Side-chain requirements for a nanobody directed against YajC

A surface built largely from β-strands poses a mixed chemical problem when hydrophobic and polar side chains lie close together: a binder must cover the former without stripping the latter of hydrogen-bonding partners. The site examined here, on the preprotein translocase subunit YajC from Bacillaceae, was of this kind, with leucine, valine and phenylalanine set among histidine, serine and charged residues. Nothing was measured in the laboratory; every structure and every outcome came from computational prediction.

The target sequence was: MAVVHYFEGRLLVLSRLMDEIPTAGQDIKIKGRKGKVAGVSEKGENIFHVQVTFEPVVKRQALLSDNKKKRR

The starting binder, a nanobody of 121 residues, was: QVQLQESGGGLVQPGGSLRLSCAASGFTSDNSFMSWVRQAPGEGREWVSVIDSDGIEKYYVDSVKGRFTIARDNVKNTLYLLMDSLKSDDTAVYYCAKLVVSRPGEYAYYWGQGTQVTVSS

This is the structural model for those sequences.
């Protein structure tokens, strides 16, 4: 049983208890946001920091802009 | 200087209830989370419960699920552990722990002094 801290860059986005520690490349969903584990670091006894890369929002915004490019 | 001070421990009978409190002081801005850890005599430390900084995401070790409730009051800067249906196996010193974010990329854990919970018939 360990505490896991999930980070988006330097921003803490979630902390929780886990029996199994995430592994790099694992798919995750945090507070409705899909992403992948980018890296895992042990920071103390049963304390882990996990870097997460979330699915890009910019890509979706670009698609919406294309769908609305009728007239400006 | 951050400080964590636990209270609310004591001697109770099996099936009894307690509410632990952890008063946090000296924090300036808070995107951190808090947790409860316990240590029984002769045992290692065990994470009991974690609550996210906004008080919504709550997690428990399996042995306390359905019996313990973690909560936080960000106005009072106080963390709670509501313990119901206590068992002798819950006998331990309970510690409050907090991850302090002083700057982006700078994180430190702080621990309280602990409060004794004894469940005995």
């Amino acid at each position: 049983m360990a505490v896991v801290h999930y980070f988006e860059g330097r921003l803490l986005v979630l902390s929780r208890l886990m029996d199994e520690i995430p592994t790099a490349g694992q798919d995750i969903k945090i507070k409705g946001r899909k992403g992948k584990v980018a890296g895992v670091s042990e920071k103390g006894e049963n304390i882990f920091h996990v870097q997460v890369t979330f699915e890009p929002v910019v890509k979706r915004q670009a698609l919406l802009s294309d769908n609305k490019k009728k007239r400006r | 200087q951050v400080q964590l001070q636990e209270s609310g421990g004591g001697l109770v009978q099996p099936g009894g209830s307690l509410r632990l409190s952890c008063a946090a002081s000296g924090f300036t801005s808070d995107n951190s989370f808090m947790s409860w850890v316990r240590q029984a005599p002769g045992e290692g430390r065990e994470w009991v419960s974690v609550i996210d900084s906004d008080g919504i995401e709550k997690y428990y070790v399996d042995s306390v699920k359905g019996r313990f409730t973690i909560a936080r009051d960000n106005v009072k800067n106080t963390l709670y552990l509501l313990m119901d249906s206590l068992k002798s196996d819950d006998t331990a010193v309970y510690y409050c722990a907090k991850l302090v974010v002083s700057r982006p990329g700078e994180y430190a854990y702080y621990w309280g002094q602990g409060t004794q919970v004894t469940v005995s018939s």

Residues were numbered sequentially along each chain, not by an antibody convention. Each variant was built on, and compared with, the best design so far, termed the incumbent.

The first variant combined aspartate 54 to serine with tyrosine 59 to phenylalanine, both in the binder's CDR2 loop. Asp54 had formed a salt bridge with target Lys31, and Tyr59 had rested against target Arg16 and Leu17. Modeling suggested that the binder lost affinity. No reliable pose emerged, and the effects of removing the charge and the tyrosine hydroxyl could not be separated.

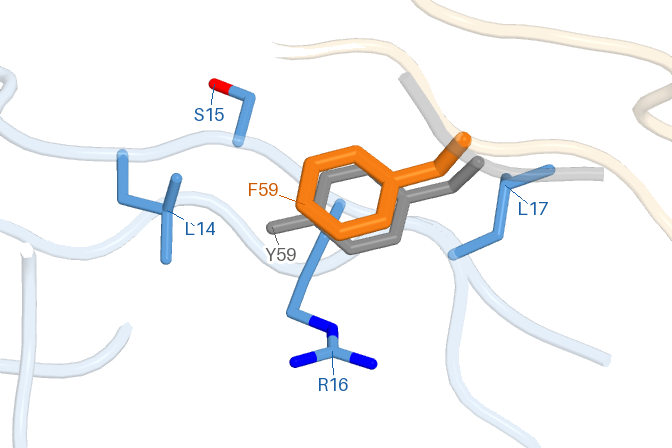
Tyrosine 59 to phenylalanine, with the old side chain in gray, the new in orange, and target Leu14, Ser15, Arg16 and Leu17 in blue. In every panel, a dashed line is a polar contact in that particular model; only those that persist from model to model count as bonds in the text.

Aspartate 52 to proline altered a CDR2 residue that had touched target Leu14 and paired with target Lys31. Given this mutation, binding was expected to diminish. The complex could not be modeled with confidence, but proline would remove the charge and might distort the loop.

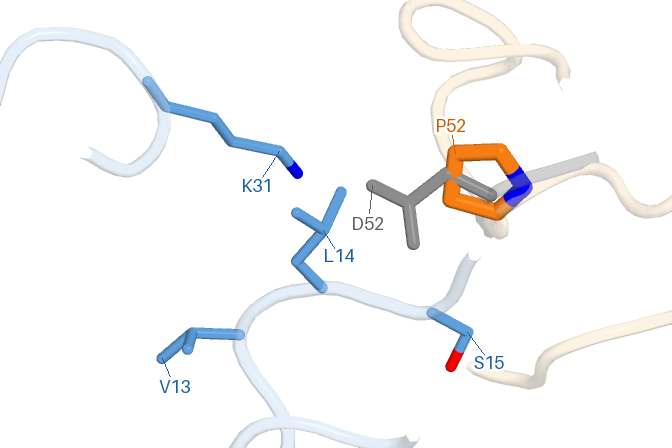
Aspartate 52 to proline, superimposed on the earlier design's pose, with target Val13, Leu14, Ser15 and Lys31.

Phenylalanine 33 to serine removed a CDR1 ring that had lain against target Val3, His5 and Ser15. The mutation was predicted to make a better binder, and the variant became the incumbent. Ser33 hydrogen-bonded to target Ser15 and binder Leu99 reached target Leu12, although binder Trp47 lost its hydrogen bond to the target Asn46 backbone and Asp54 its salt bridge. A small hydroxyl-bearing residue probably suited the target serine better than a bulky ring.

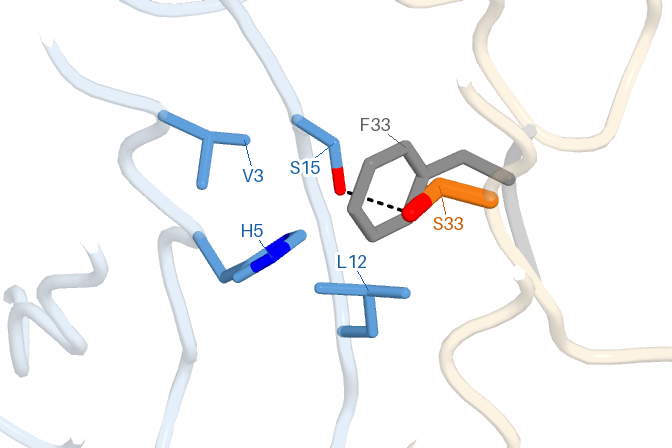
Phenylalanine 33 to serine, beside target Val3, His5, Leu12 and Ser15.

Aspartate 52 to arginine reversed the charge facing target Lys31 and Leu14. Predicted binding trailed that of the incumbent. The arginine stretched along target Leu12 to Ser15 and hydrogen-bonded to the Leu12 backbone, while binder Asp54 regained its salt bridge. Placing a positive charge beside Lys31 probably cost more than these additions returned.

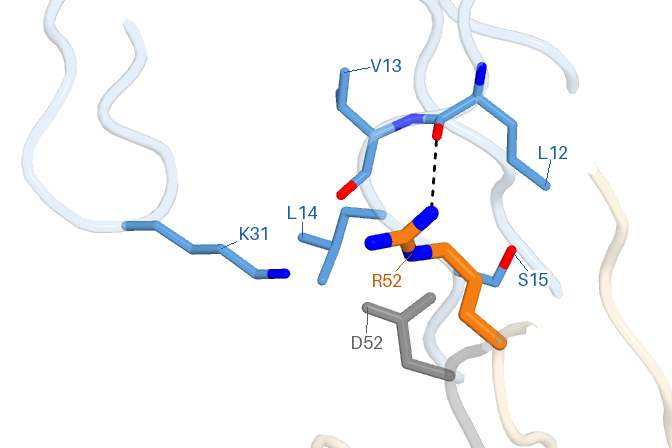
Aspartate 52 to arginine, with target Leu12 through Ser15 and Lys31.

Valine 50 to glutamine changed a CDR2 residue seated against target Ser15 and Leu17. When it was introduced, computed binding was greatly weakened. No dependable structure was obtained, but a longer, polar side chain may have fitted poorly against the leucine.

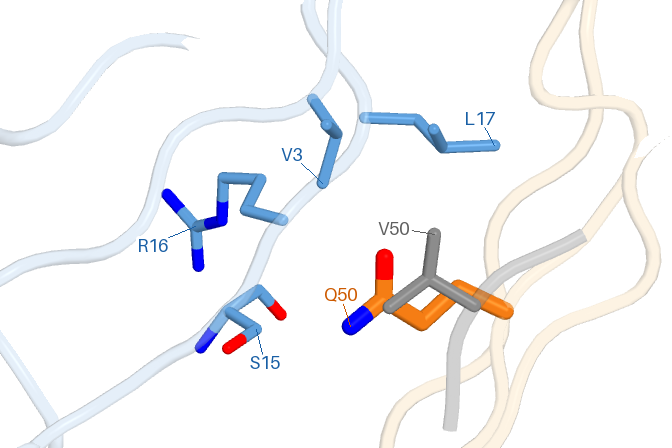
Valine 50 to glutamine, near target Val3, Ser15, Arg16 and Leu17.

Asparagine 31 to aspartate added a charge in CDR1, where the amide had only grazed target Leu11 and Leu12. Modeling suggested that the binder retained about the same affinity, and the mutation was not kept. Asp31 made no persistent contact, consistent with a peripheral position in this design.

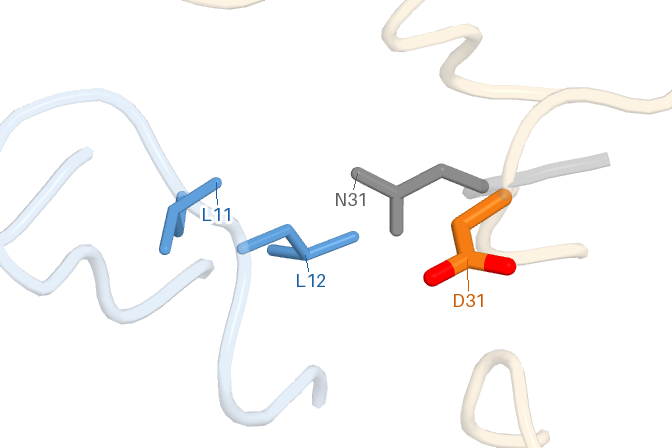
Asparagine 31 to aspartate, beside target Leu11 and Leu12.

Valine 50 to tyrosine put an aromatic ring where valine had met target Ser15 and Leu17. Binding was expected to be much diminished. The pose was uncertain, although the glutamine and tyrosine results together implied little tolerance for larger, more polar residues here.

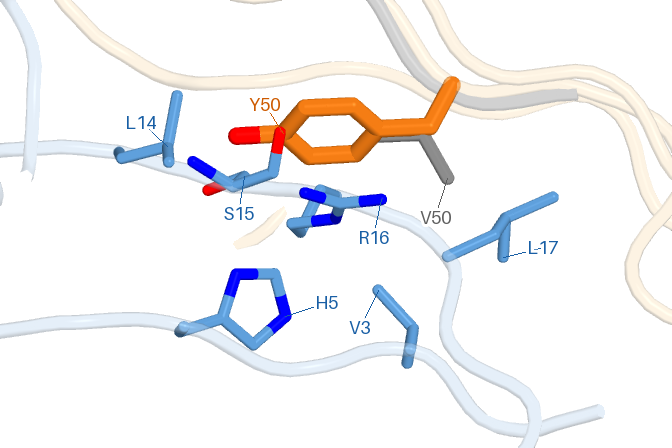
Valine 50 to tyrosine, superimposed on the earlier design's pose, with target Val3, His5 and Leu14 through Leu17.

Valine 101 to proline replaced a CDR3 residue that had lightly brushed target Phe7, Arg10 and Leu12. The variant was predicted to be a better binder and became the incumbent. Proline itself made no lasting contact, while binder Tyr107 left target His49 and took over from Leu99 against target Leu12. The benefit may therefore have come indirectly, through the shape of the loop.

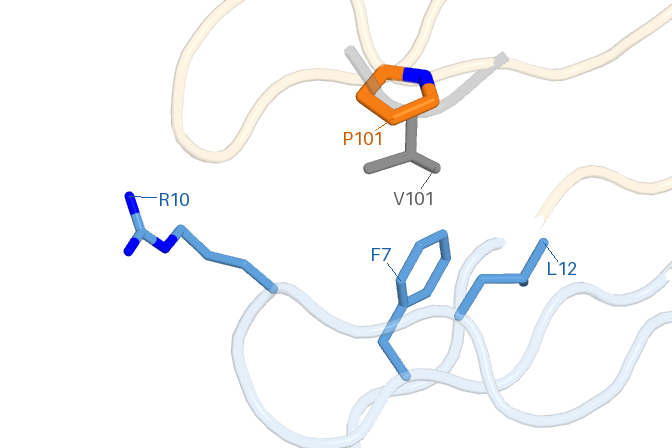
Valine 101 to proline, near target Phe7, Arg10 and Leu12.

Leucine 99 to phenylalanine was paired with proline 104 to glutamine, both in CDR3. Leu99 had contacted target His5, and Pro104 had scarcely reached target Arg10. Predicted binding surpassed that of the incumbent, and both mutations were carried forward. Phe99 lay against target His5, Phe7, Leu12 and His49, while the Gln104 backbone hydrogen-bonded to Arg10. The larger ring plausibly filled this aromatic-rich patch more completely, but neither mutation was tested alone.

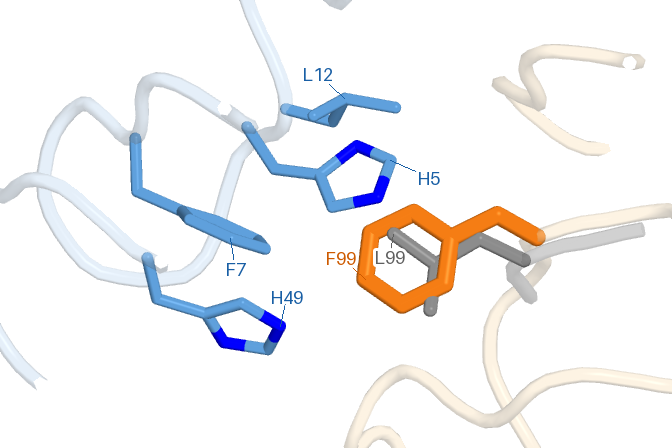
Leucine 99 to phenylalanine, with target His5, Phe7, Leu12 and His49.

Serine 33 to glutamate lengthened and charged the residue hydrogen-bonded to target Ser15. With this mutation, modeled binding was weakened. Glu33 touched Ser15 without the hydrogen bond, and binder Asn31 lost a bond it had by then formed to the target Leu12 backbone. Glutamate was probably too long to preserve this arrangement.

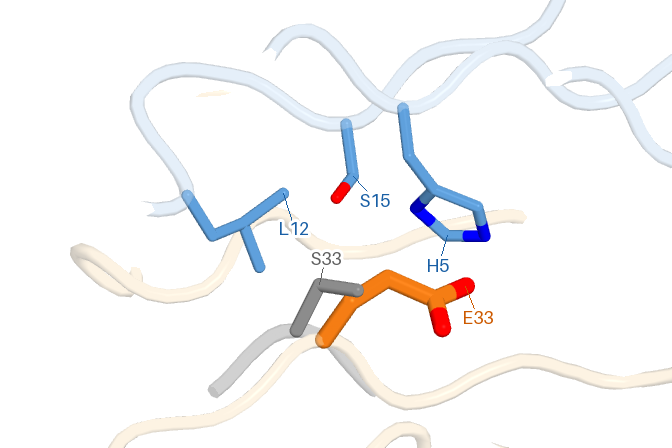
Serine 33 to glutamate, beside target His5, Leu12 and Ser15.

Serine 33 to tyrosine and valine 50 to tyrosine together enlarged residues that had both met target Ser15, the valine also touching Leu17. Modeling suggested a large loss of affinity. No trustworthy pose resulted, but crowding was plausible, since an aromatic ring had already been disfavored at each position separately.

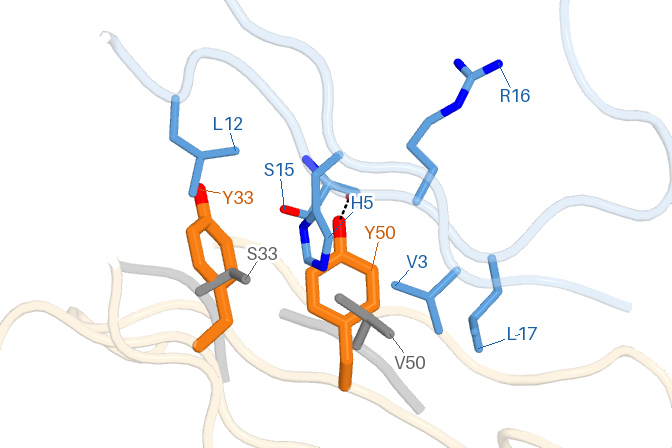
Serine 33 and valine 50 each to tyrosine, with target Val3, His5, Leu12 and Ser15 through Leu17.

Serine 33 to phenylalanine was combined with aspartate 54 to glutamine. In the incumbent, Ser33 bonded to target Ser15, and Asp54 was once more paired with target Lys31. Binding was expected to fall sharply. The binder could not be placed reliably; the returning ring probably contributed, though the share owed to the lost charge was unknown.

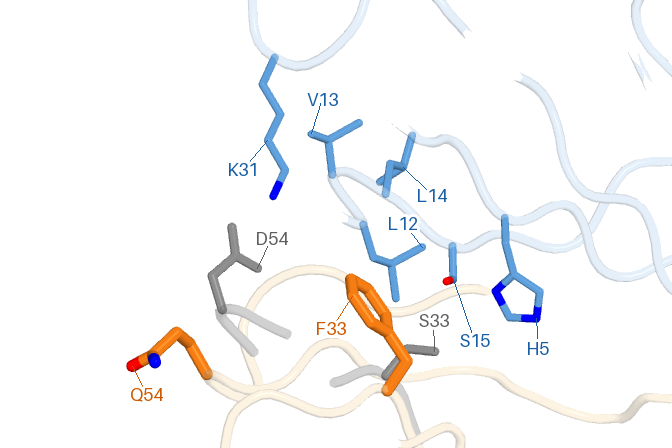
Serine 33 to phenylalanine and aspartate 54 to glutamine, with target His5, Leu12 through Ser15, and Lys31.

Tyrosine 109 to valine shortened a CDR3 residue that had hydrogen-bonded to target His5 and lain against both His5 and Ile47. The variant was predicted to be a far poorer binder. Val109 had no stable contact, while binder Pro101 moved onto target Leu12 and Tyr107 shifted to target His49. Valine apparently lacked both the reach and the polar group needed to engage His5.

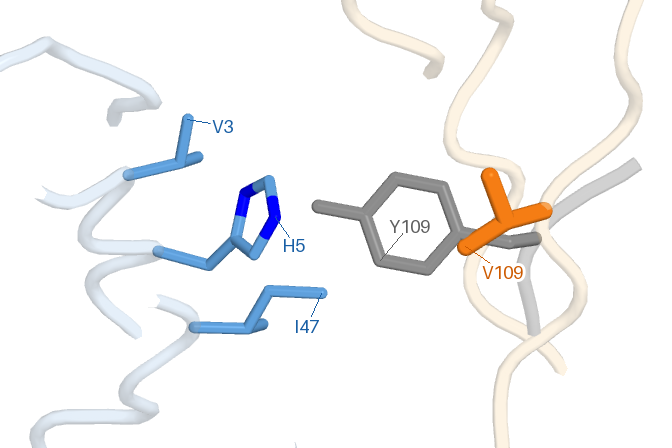
Tyrosine 109 to valine, near target Val3, His5 and Ile47.

Aspartate 54 to glutamate was accompanied by proline 101 to valine, which restored the starting residue. Asp54 had paired with target Lys31, whereas Pro101 had held no consistent contact. Computed binding exceeded that of the incumbent, and both mutations were kept. Glu54 made no steady contact, but Val101 now rested on target Phe7 and Leu12, which binder Tyr107 left for target His49. Binder Tyr59 also replaced Asp52 against target Leu14. Valine may have fitted better once Phe99 was present, although its contribution was not isolated.

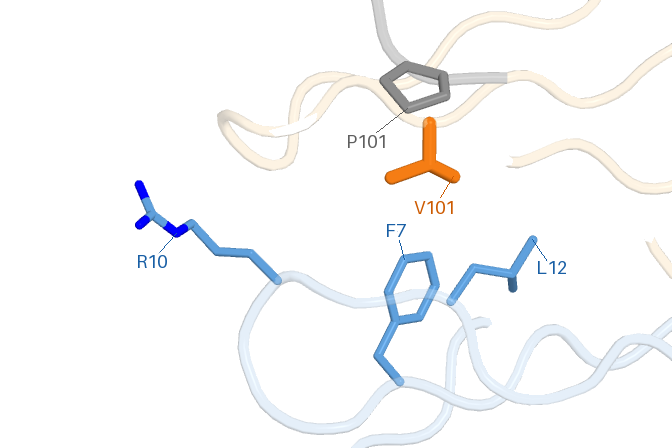
Proline 101 to valine, beside target Phe7, Arg10 and Leu12.

Phenylalanine 99 to proline was joined by glycine 105 to aspartate in CDR3. The ring had contacted target His5, Phe7, Leu12 and His49, while the glycine had just skimmed target Arg10. Incorporating both was predicted to reduce affinity severely. No credible pose was available; loss of the aromatic packing was a likely cause, but either mutation could have altered the loop backbone.

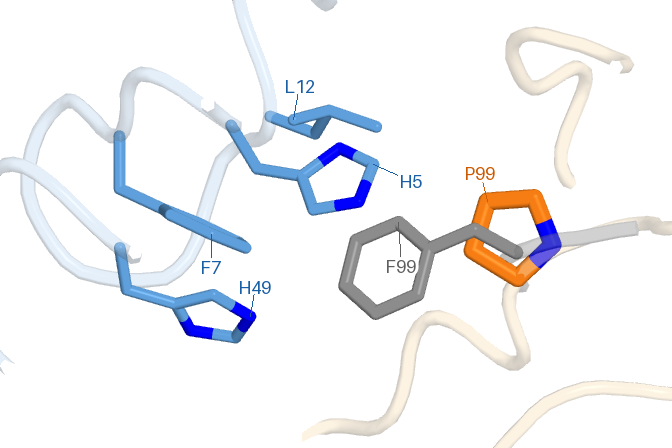
Phenylalanine 99 to proline, with target His5, Phe7, Leu12 and His49.

Asparagine 31 to tyrosine was tested with valine 101 to tryptophan. Asn31 had touched target Leu12 and bonded to its backbone, and Val101 had rested on target Phe7 and Leu12. When both were introduced, modeled binding was much weakened. Tyr31 had no lasting contact, and Trp101 met target Leu11 and Leu12 but not Phe7. The lost hydrogen bond, the displaced packing, or both could have been responsible.

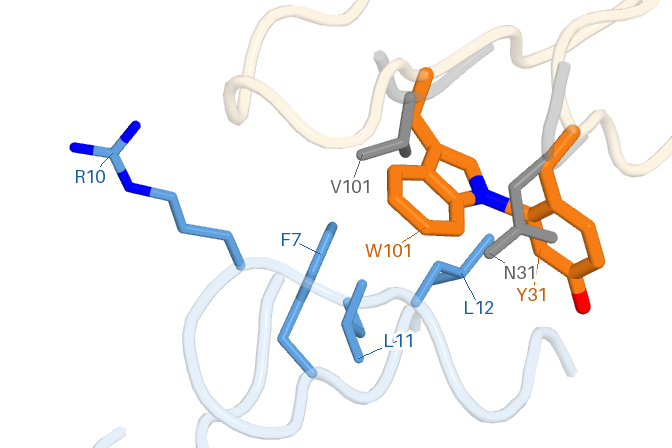
Asparagine 31 to tyrosine and valine 101 to tryptophan, with target Phe7, Arg10, Leu11 and Leu12.

Serine 33 to glutamine replaced the hydroxyl partner of target Ser15 with a longer, neutral amide. Modeling suggested that the binder lost much of its affinity. Gln33 touched Ser15 without bonding to it, binder Asn31 lost its bond to target Leu12, and binder Asp52 lost its salt bridge. Since glutamate had also been disfavored, length seemed more important than charge.

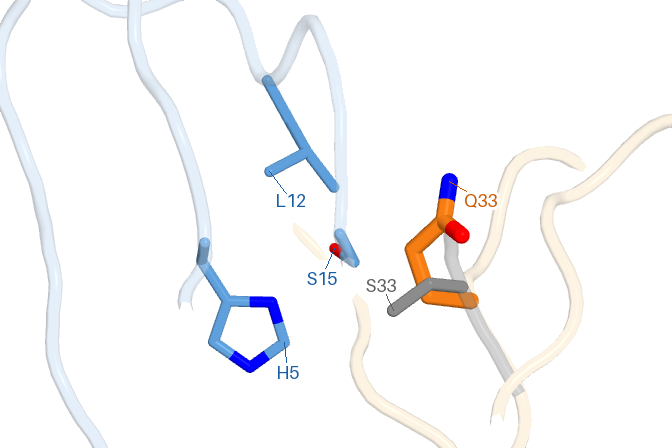
Serine 33 to glutamine, near target His5, Leu12 and Ser15.

Serine 33 to aspartate and aspartate 52 to asparagine changed the respective partners of target Ser15 and Lys31. Given both, binding was expected to diminish. The short Asp33 kept the hydrogen bond, but Asn52 disengaged, and binder Glu57 left target Leu14 to pair with Lys31. Binder Asn31 again lost its bond to the target backbone. The substitute salt bridge apparently did not compensate, though neither mutation could be blamed alone.

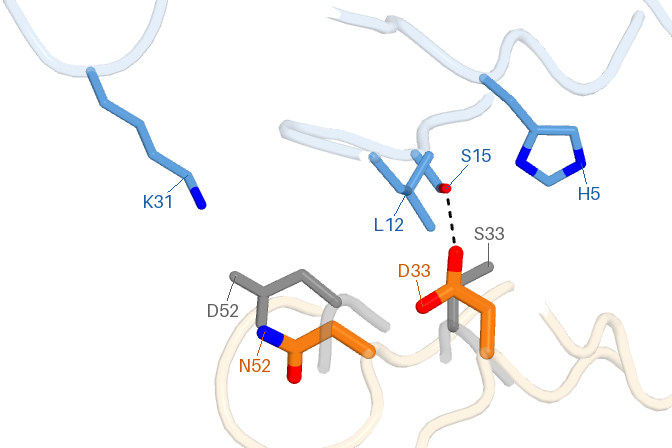
Serine 33 to aspartate and aspartate 52 to asparagine, with target His5, Leu12, Ser15 and Lys31.

The best design overall carried phenylalanine 33 to serine, aspartate 54 to glutamate, leucine 99 to phenylalanine and proline 104 to glutamine, with position 101 back at valine. It was predicted to bind far better than the starting design, and its interface was modeled with confidence.

Its sequence was: QVQLQESGGGLVQPGGSLRLSCAASGFTSDNSSMSWVRQAPGEGREWVSVIDSEGIEKYYVDSVKGRFTIARDNVKNTLYLLMDSLKSDDTAVYYCAKFVVSRQGEYAYYWGQGTQVTVSS

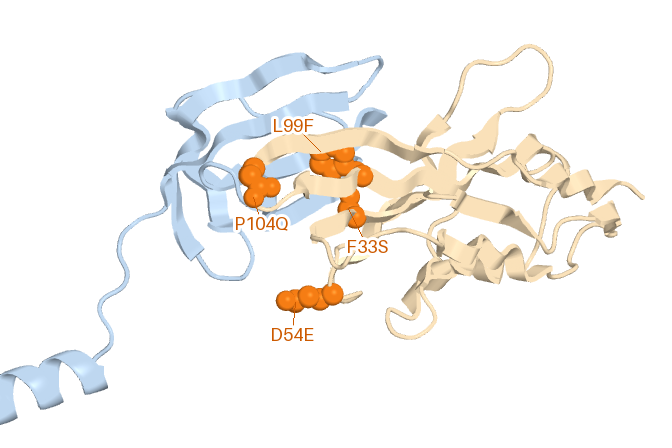
The whole final complex, with the target in pale blue, the binder in pale orange and side chains that differ from the start as orange spheres.

Taken together, the predictions favored a binder that covered target His5 and its neighbors with aromatic CDR3 residues: Tyr109 for both packing and a hydrogen bond, and Phe99 for the patch extending to target Phe7, Leu12 and His49, although position 99 was only ever changed alongside another. A compact residue suited position 101, with the choice of valine or proline apparently depending on context. Binder Tyr59 and the framework residue Trp47 added packing around target Leu17, but neither was varied alone.

Around target Ser15, the predictions favored small side chains, namely serine at binder position 33 and hydrophobic valine at 50. They also favored aspartate at 52 opposite target Lys31, whereas a salt bridge from position 54 appeared dispensable, and the best design retained the bond from binder Asn31 to the target Leu12 backbone. The changes to avoid, on this computed evidence, were long or aromatic residues at 33 and 50, proline or a positive charge at 52, simultaneous bulk at 31 and 101, and loss of the ring at 109 or, probably, at 99.